The target is a pyridoxamine 5'-phosphate oxidase family protein from Paenibacillus.

Target sequence: MDYVQGFKEIMEVSGHLALATSADNKPNVRVMSHFYDADQGIVYVSTFKQSPKTAEFAANDKIAFTTLPEAATGRLVRVTDATVKKSEHSVYDLEAGFTKNNPSFAFTLKEAGPMFEVYEFHFNEAIVTMGHMQMETITL

Starting antibody Fv, numbered sequentially along each chain: VH: QVQLQESGPGLVKPSQTLSLTCSFSGFLFDEEFSVLGWIRQPSGKGLEWLAHIILDHFPHYNPSLKSRLTISKDTSKNQVSLKITSVTAADTAVYFCAHTDLNFLDDNYWGQGTLVTVSS VL: DIQMTQSTSSLSASVGDRVTITCRASQSGDLLLNWYQQKPGKAVKLLIYYTDKLASGVPSRFSGSGSGTDYTLTISSLQQEDFATYFCQQMSLSSLTFGQGTKLEIK

In silico complex, binder last:
């Protein structure tokens, strides 16, 4: 079982993740569109400026996330130790990445691109689930 | 289960303001990617988009009707409202509210519609 | 503002027929193009989103295609429950426009 290859395959096709944040001892969870840049090892997300999650990021840069389970296989990637920072890239710089697995983003970018800002999720480990009882932590 | 329910006056006199409310339940309101809006259909005619609102950002209106329309949202009540000023007989229609999620484009739901008649 | 035209207002067909309904946009672009089914007394139902993607719970006999200005909805083998009115729609954040509708009637 090649969990590093499994990680790459899952992240290549994943378009959504569930993001966990915490501010003032209060957790929050939401689904976000994302893409993984395999060359840099970074997850990119986009969000409206001044949305509640941007204040949560500023208050506590520790986050966790999971991809959604694949419908046929149940495979997923979970990251429990990540940091978030605001990206220097605009949503326009990253359009190809955001639209690869989420074609609706092209529509959103055309209509509301100036309202968006981009965040980067940085992490060194991931927990890869390939099936029932098939789970391993990989180092990136 | 997802439900959208329109509420309106049924009958409105010409020159008055038509007020509509849409109540929704069965999903958490997605602050960033939920699109809530109003569409109408005059008897025997096609569908006409009136307005929609995305999160708490600027509402968007059909340009041909923009001067008469106001859409607003109350997230604490899970409601979206539409006002149409200075109504005429041309505003007689079935009014639908609808929801689309820009994260999940196939999450698309309509209410059953409410008939509004503009008559003296 | 992009106008959508369904030039055929009514189309007659029999159960088992392959049916194609067309929709034309007034200008080309990256359109979020959807297809809806409307029956009397029932909520409007999404069939196809983003040109060719089948909505959840919609039978596989429905399919969509198109690009630029020309878009089609196809029903590969018409069933009794498919007699309805079909609308195309383009969506942008600033506006939505619908085609006039095509009523599919039993022959």
């Amino acid at each position: 079982m090649d969990y590093v290859q499994g990680f790459k395959e899952i992240m290549e096709v994943s378009g959504h993740l569930a993001l966990a944040t915490s501010a003032d001892n209060k957790p929050n969870v939401r689904v976000m569109s994302h893409f993984y840049d395999a060359d840099q090892g970074i997850v990119y997300v986009s969000t409206f400026k001044q949305s509640p999650k941007t204040a949560e990021f500023a208050a506590n840069d520790k986050i966790a996330f999971t991809t959604l389970p694949e419908a046929a296989t149940g495979r997923l990637v979970r990251v429990t130790d990540a940091t978030v920072k605001k990206s220097e890239h605009s949503v326009y710089d990253l359009e190809a990445g955001f639209t690869k697995n989420n074609p609706s983003f092209a529509f959103t970018l055309k209509e509301a691109g100036p309202m968006f800002e981009v965040y980067e999720f940085h992490f060194n480990e991931a927990i890869v689930t390939m099936g029932h009882m098939q789970m391993e932590t990989i180092t990136l | 289960q997802v439900q959208l329910q329109e509420s309106g006056p049924g009958l409105v006199k010409p020159s008055q303001t038509l007020s509509l409310t849409c109540s929704f339940s069965g999903f958490l309101f997605d602050e960033e990617f939920s699109v809530l809006g109003w569409i109408r259909q005059p008897s025997g005619k096609g569908l006409e988009w009136l307005a929609h609102i995305i999160l708490d950002h600027f509402p968007h209106y059909n340009p041909s009707l923009k001067s008469r329309l106001t859409i607003s949202k109350d997230t604490s009540k899970n409601q979206v409202s539409l006002k149409i000023t200075s109504v005429t007989a041309a505003d007689t229609a079935v009014y639908f509210c609808a929801h689309t999620d820009l994260n999940f484009l196939d999450d698309n739901y309509w209410g059953q519609g409410t008939l509004v008649t503009v008559s003296s | 503002d992009i106008q959508m035209t369904q030039s055929t207002s009514s189309l007659s067909a029999s159960v088992g027929d392959r049916v194609t309904i067309t929709c034309r946009a007034s200008q080309s672009g990256d359109l979020l193009l959807n297809w809806y089914q409307q029956k009397p007394g029932k909520a409007v139902k999404l069939l196809i989103y983003y040109t060719d993607k089948l909505a959840s719970g919609v039978p596989s006999r429905f399919s969509g295609s198109g690009s630029g200005t020309d878009y089609t909805l196809t029903i590969s083998s018409l069933q009794q429950e498919d007699f309805a009115t079909y609308f195309c729609q383009q969506m942008s954040l600033s506006s939505l426009t619908f085609g006039q509708g095509t009523k599919l009637e039993i022959k």

All structures and effects on binding described here are computed predictions, not laboratory measurements.

The first candidate combines heavy-chain L55I/L105S with light-chain M91L, and it comes out behind in the prediction. The original residues rest against target Phe48, Ser104 and Phe107, respectively. The variant cannot be placed reliably, so its contacts offer no explanation. The starting design remains the template, the best design so far, on which each candidate is built.

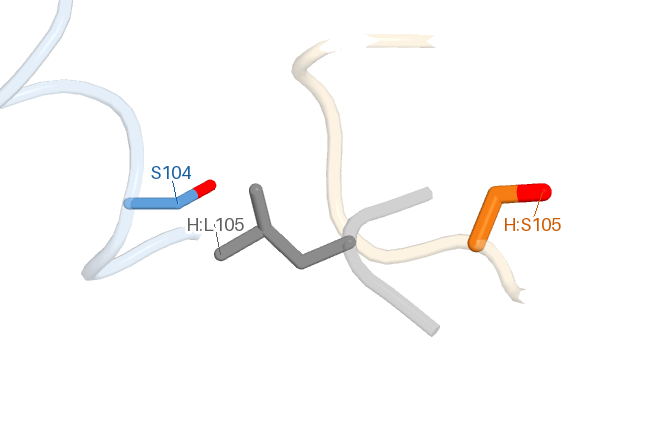
Heavy-chain L105S near target Ser104, with the old side chain gray, the new one orange and the target blue. In every panel, a dashed line is a polar contact in that particular model; only those that persist from model to model count as bonds in the text.

Heavy-chain F104N leaves predicted binding about the same. Phe104 lies against target His16, Val31 and Leu68, whereas asparagine only grazes target Ser104. Heavy-chain Leu105 gains a backbone hydrogen bond to that serine, which may offset the lost packing. The template is kept.

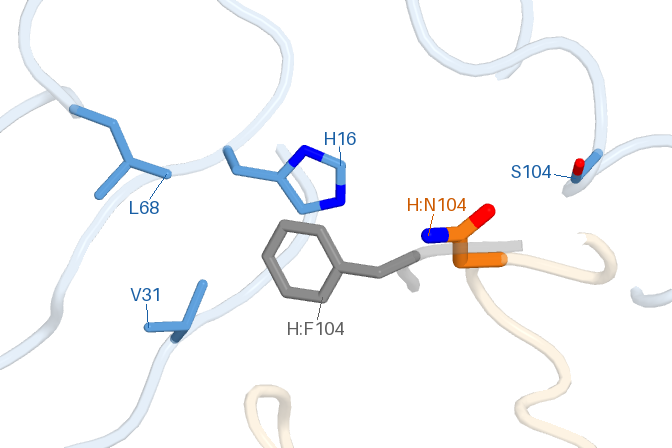
Heavy-chain F104N with target His16, Val31, Leu68 and Ser104.

With heavy-chain L55R/F104L, the modelled interaction is essentially unchanged. Arg55 merely brushes target Phe48 and Ser51, and Leu104 retains only target His16, while heavy-chain Asp30 picks up target Arg30. The ring at position 104 again seems dispensable, but neither substitution is adopted.

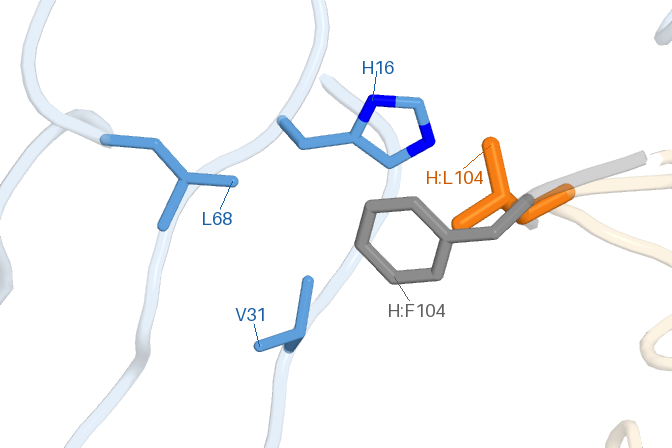
Heavy-chain F104L with target His16, Val31 and Leu68.

Heavy-chain L55V with light-chain M91V is disfavored by the calculation and dropped. Short, branched valines might fail to reach target Phe48 and Phe107, which the original residues touch, but there is no dependable structure to check this against.

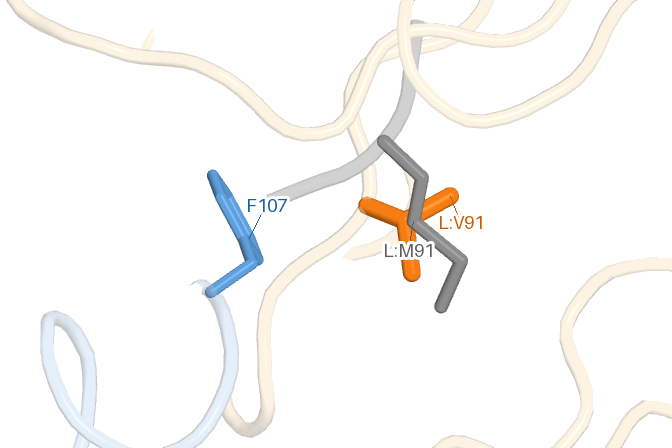
Light-chain M91V beside target Phe107.

Heavy-chain N103V comes out level in the prediction, and the template stays. Asn103 touches target His16 and hydrogen-bonds to target Ser33. A valine side chain cannot make that bond, though the variant's placement is too uncertain to say what compensates, if anything.

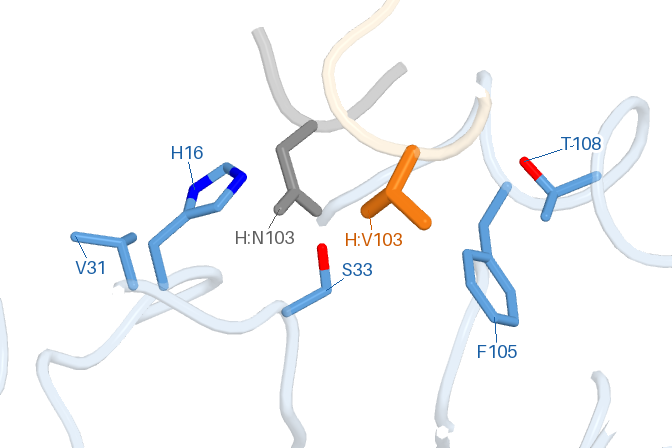
Heavy-chain N103V among target His16, Ser33 and Phe105.

Heavy-chain E32L with light-chain L32S/S92R makes little difference to predicted binding. Heavy-chain Glu32 hydrogen-bonds to target Thr47 and Ser51 and forms a salt bridge with target Lys53; leucine gives these up and only skims target Phe48. On the light chain, Ser32 keeps contact with target Phe107, Tyr50 joins it, and Arg92 gains a salt bridge to target Glu111. Gains and losses may cancel, and none of the substitutions is retained.

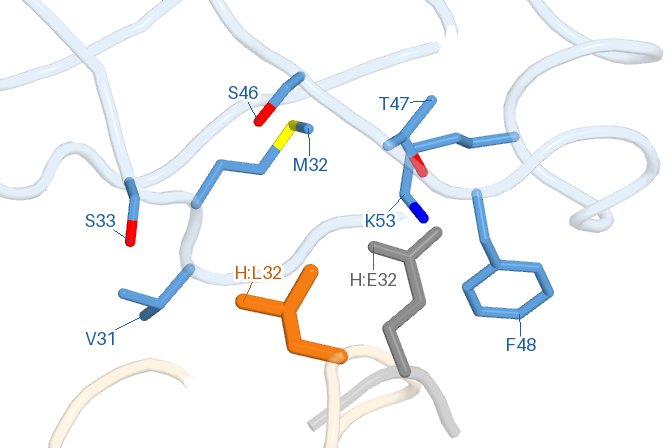
Heavy-chain E32L with target Thr47, Phe48 and Lys53.

Heavy-chain E32D is predicted to boost binding. Aspartate keeps the hydrogen bond to target Thr47, the packing against Phe48 and the salt bridge with Lys53, while losing the bond to Ser51. No added contact explains the gain, but a shorter acid may give up less flexibility on pairing with the lysine. Asp32 enters the template.

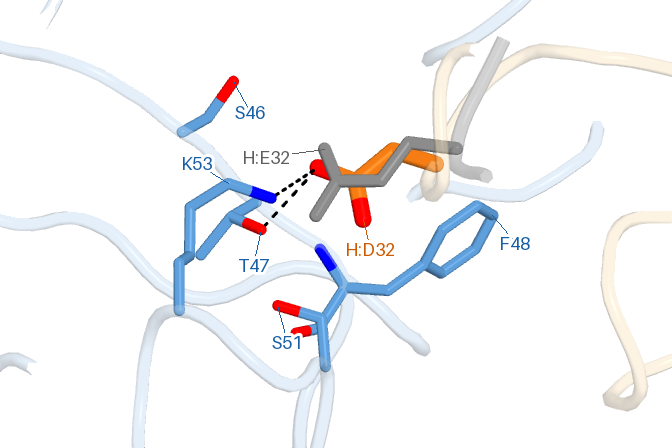
Heavy-chain E32D with target Thr47, Phe48, Ser51 and Lys53.

At the same position, heavy-chain D32I is predicted to diminish binding. No trustworthy pose emerges, but an isoleucine side chain can neither pair with target Lys53 nor hydrogen-bond to target Thr47, a plausible cost. Aspartate stays.

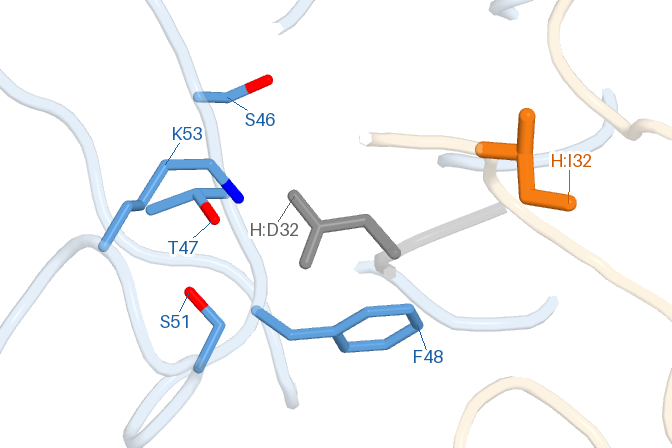
Heavy-chain D32I laid onto the earlier design's pose, with target Thr47, Phe48, Ser51 and Lys53.

When heavy-chain H57V joins light-chain M91Y, the modelled interaction gets much stronger. In the current template Met91 hardly reaches target Phe107, whereas Tyr91 settles against it, pairing two aromatic side chains. Neither histidine nor valine at heavy-chain 57 holds a steady contact here. Elsewhere, heavy-chain Phe33 gains target Thr47 and heavy-chain Phe58 gains target Gln50. Tyrosine offers the more visible explanation, but its effect is not isolated, and both substitutions are carried forward.

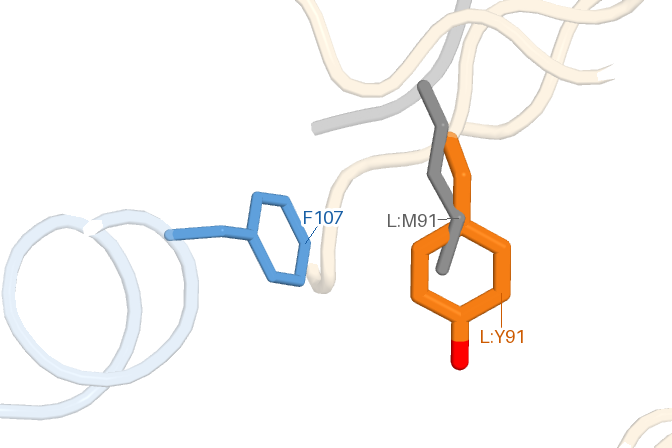
Light-chain M91Y beside target Phe107.

Heavy-chain D101H with light-chain L32G/Y91P comes out far behind in the prediction and is discarded. Light-chain Leu32 and Tyr91 both touch target Phe107, and neither replacement does; glycine and proline may also reshape their loops. Heavy-chain 101 has no steady contact either way. Heavy-chain Phe33 and Phe58 lose their recent gains, and new hydrogen bonds from heavy-chain Asp30 and Asp32 apparently cannot make up for the lost packing.

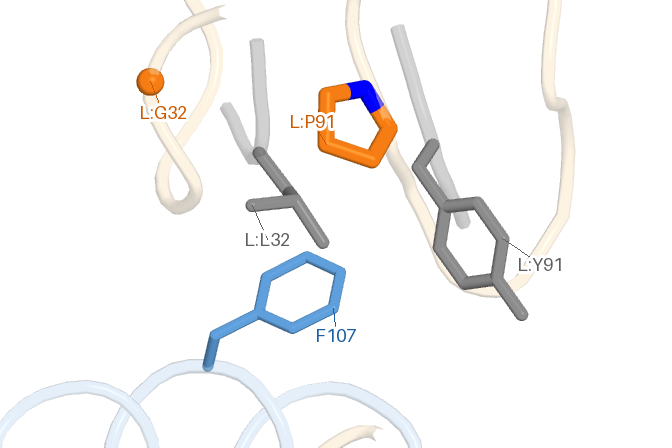
Light-chain L32G/Y91P around target Phe107.

Heavy-chain D32I/L102I with light-chain L93R is computed to be strongly unfavorable. In the template, Asp32 pairs with target Lys53, Leu102 contacts target Phe48 and Thr108, and Leu93 engages target Glu111. The variant has no reliable pose. Losing the acid probably contributes, as it did alone, and the template stands.

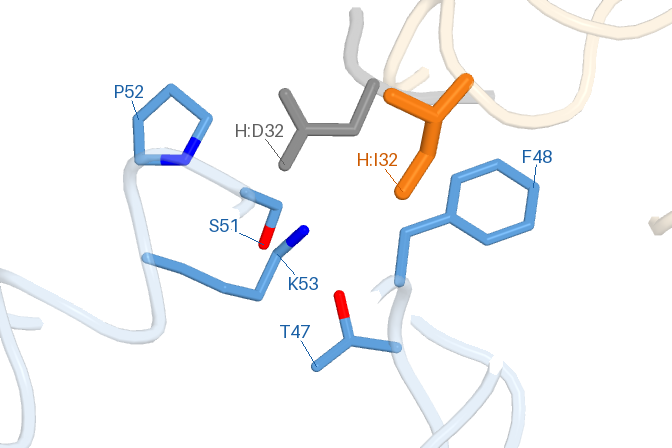
Heavy-chain D32I with target Thr47, Phe48, Ser51 and Lys53.

Heavy-chain F29Y is favored by the calculation and joins the template. Both rings lie against target Val31, but the backbone hydrogen bond from Phe29 to that residue disappears. The added hydroxyl has no evident partner in this structure, so the contacts do not explain the gain.

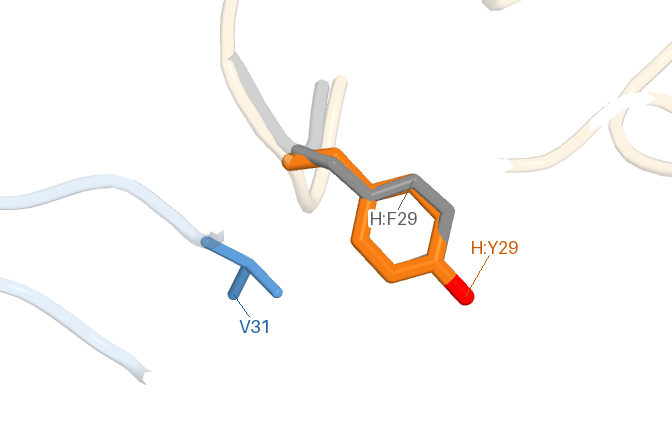
Heavy-chain F29Y beside target Val31.

With heavy-chain Y29F/V35I/F58S, the modelled interaction gets much weaker. The restored Phe29 loses target Val31, and Ser58 scarcely reaches target Met115, where phenylalanine covered both it and Gln50. Position 35 makes no steady contact before or after. Heavy-chain Phe33 and Leu102 also lose packing, suggesting a wider rearrangement that cannot be assigned to one substitution. All three are dropped.

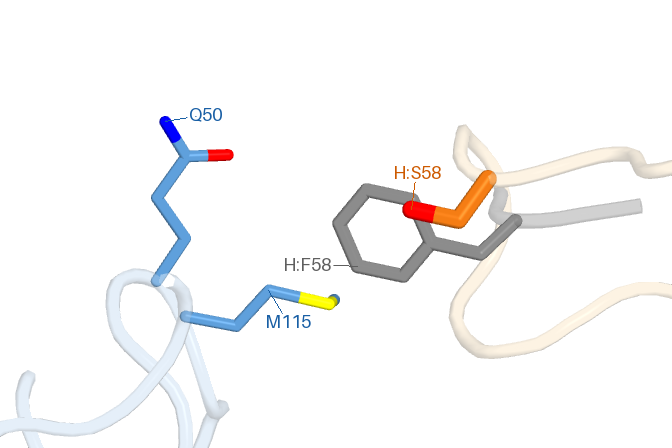
Heavy-chain F58S with target Gln50 and Met115.

Heavy-chain D56R/N103V with light-chain K53L comes out ahead in the prediction. Val103 trades the hydrogen bond to target Ser33 for packing against target Phe105 and a backbone hydrogen bond to target Asn102. Arg56 finds no steady partner, and light-chain Leu53 only grazes target Pro103 and Ser104. Heavy-chain Tyr29 now hydrogen-bonds to target His16, and heavy-chain Asp30 pairs backbones with target Val31. Since N103V alone was neutral earlier, the gain may depend on its companions or on the changed template. All three are kept.

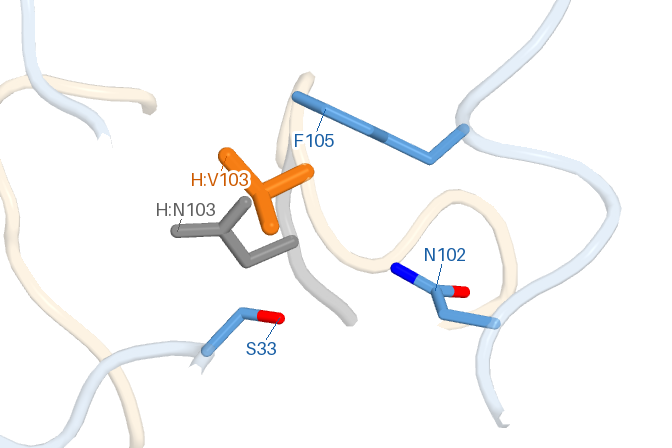
Heavy-chain N103V with target Ser33, Asn102 and Phe105.

Heavy-chain L28I/T100S is predicted to diminish binding sharply and is set aside. Leu28 only brushes target Val31, while Ile28 and both residues at 100 lack steady contacts. Yet heavy-chain Tyr29 loses its bond to target His16, and heavy-chain Ile54 and Phe104 leave target Phe48 and Asn102, respectively. One or both substituted positions may help hold the loops in shape.

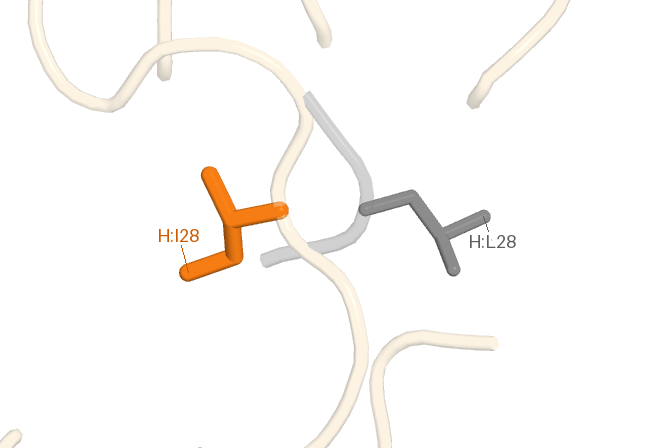
Heavy-chain L28I, with no target residue close enough to draw.

Heavy-chain D107S is computed to be unfavorable, so aspartate remains. Neither residue steadily touches the target, but heavy-chain Tyr29 again loses its bond to target His16, and heavy-chain Ile54 leaves target Phe48. An indirect effect on loop conformation seems likely.

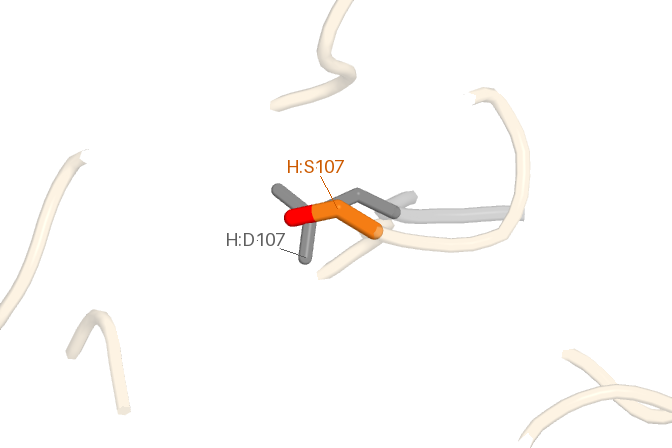
Heavy-chain D107S, with no target residue near enough to show.

For heavy-chain F58D, predicted binding holds roughly steady, and the template is unchanged. Aspartate gives up target Gln50 and Met115. Among other shifts, heavy-chain Tyr29 exchanges its bond to target His16 for a backbone bond to target Val31, and light-chain Tyr50 gains target Pro103. Neither the Phe58 ring nor the His16 bond thus appears essential, which cautions against blaming earlier setbacks on those losses alone.

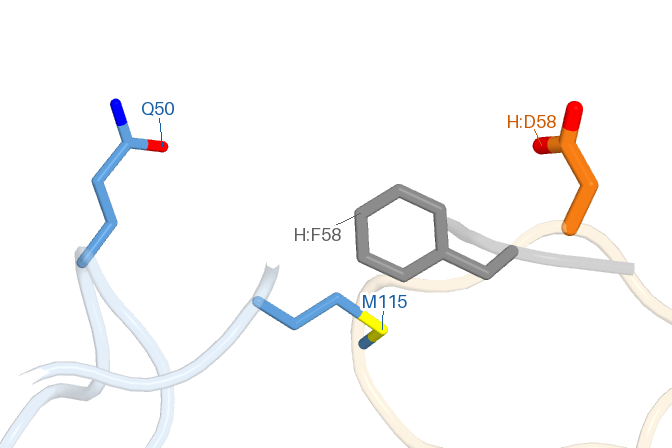
Heavy-chain F58D with target Gln50 and Met115.

The best design carries heavy-chain F29Y/E32D/D56R/H57V/N103V and light-chain K53L/M91Y. It comes out far ahead of the start in the prediction, with a confidently modelled interface.

Its sequence: VH: QVQLQESGPGLVKPSQTLSLTCSFSGFLYDEDFSVLGWIRQPSGKGLEWLAHIILRVFPHYNPSLKSRLTISKDTSKNQVSLKITSVTAADTAVYFCAHTDLVFLDDNYWGQGTLVTVSS VL: DIQMTQSTSSLSASVGDRVTITCRASQSGDLLLNWYQQKPGKAVKLLIYYTDLLASGVPSRFSGSGSGTDYTLTISSLQQEDFATYFCQQYSLSSLTFGQGTKLEIK

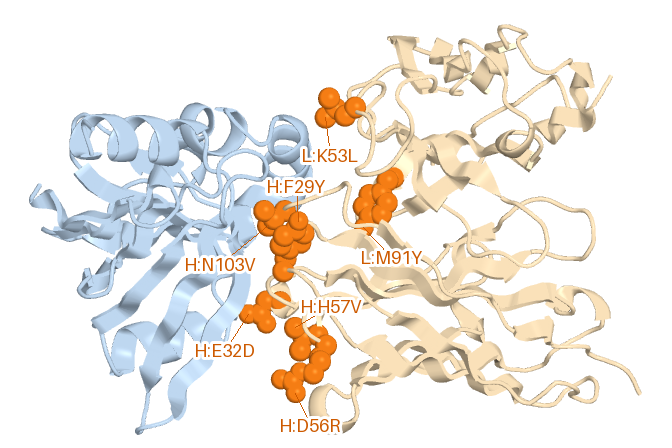
The final complex, with the target pale blue, the binder pale orange and side chains that differ from the start as orange spheres.

Against this target, the predictions favor a short acid at heavy-chain 32, facing target Lys53 and Ser51, and tyrosine at heavy-chain 29, beside target Val31 and His16. Single substitutions support both. They also favor hydrophobic and aromatic cover for target Phe107, supplied by light-chain Tyr91 and Leu32 and heavy-chain Leu105, although that evidence comes from combined substitutions. Target Phe48 is similarly surrounded by heavy-chain Phe33, Ile54, Leu55 and Leu102, while light-chain Asp30 and Leu93 engage target Lys110 and Glu111. Heavy-chain 58, 103 and 104 make contacts but appear more tolerant of change.

The predictions argue against isoleucine at heavy-chain 32, and every candidate with leucine, valine or proline at light-chain 91 falls behind. They also favor preserving heavy-chain Asp107 and the Leu28 and Thr100 pair, where substitutions weaken the modelled interaction despite little or no direct contact with the target.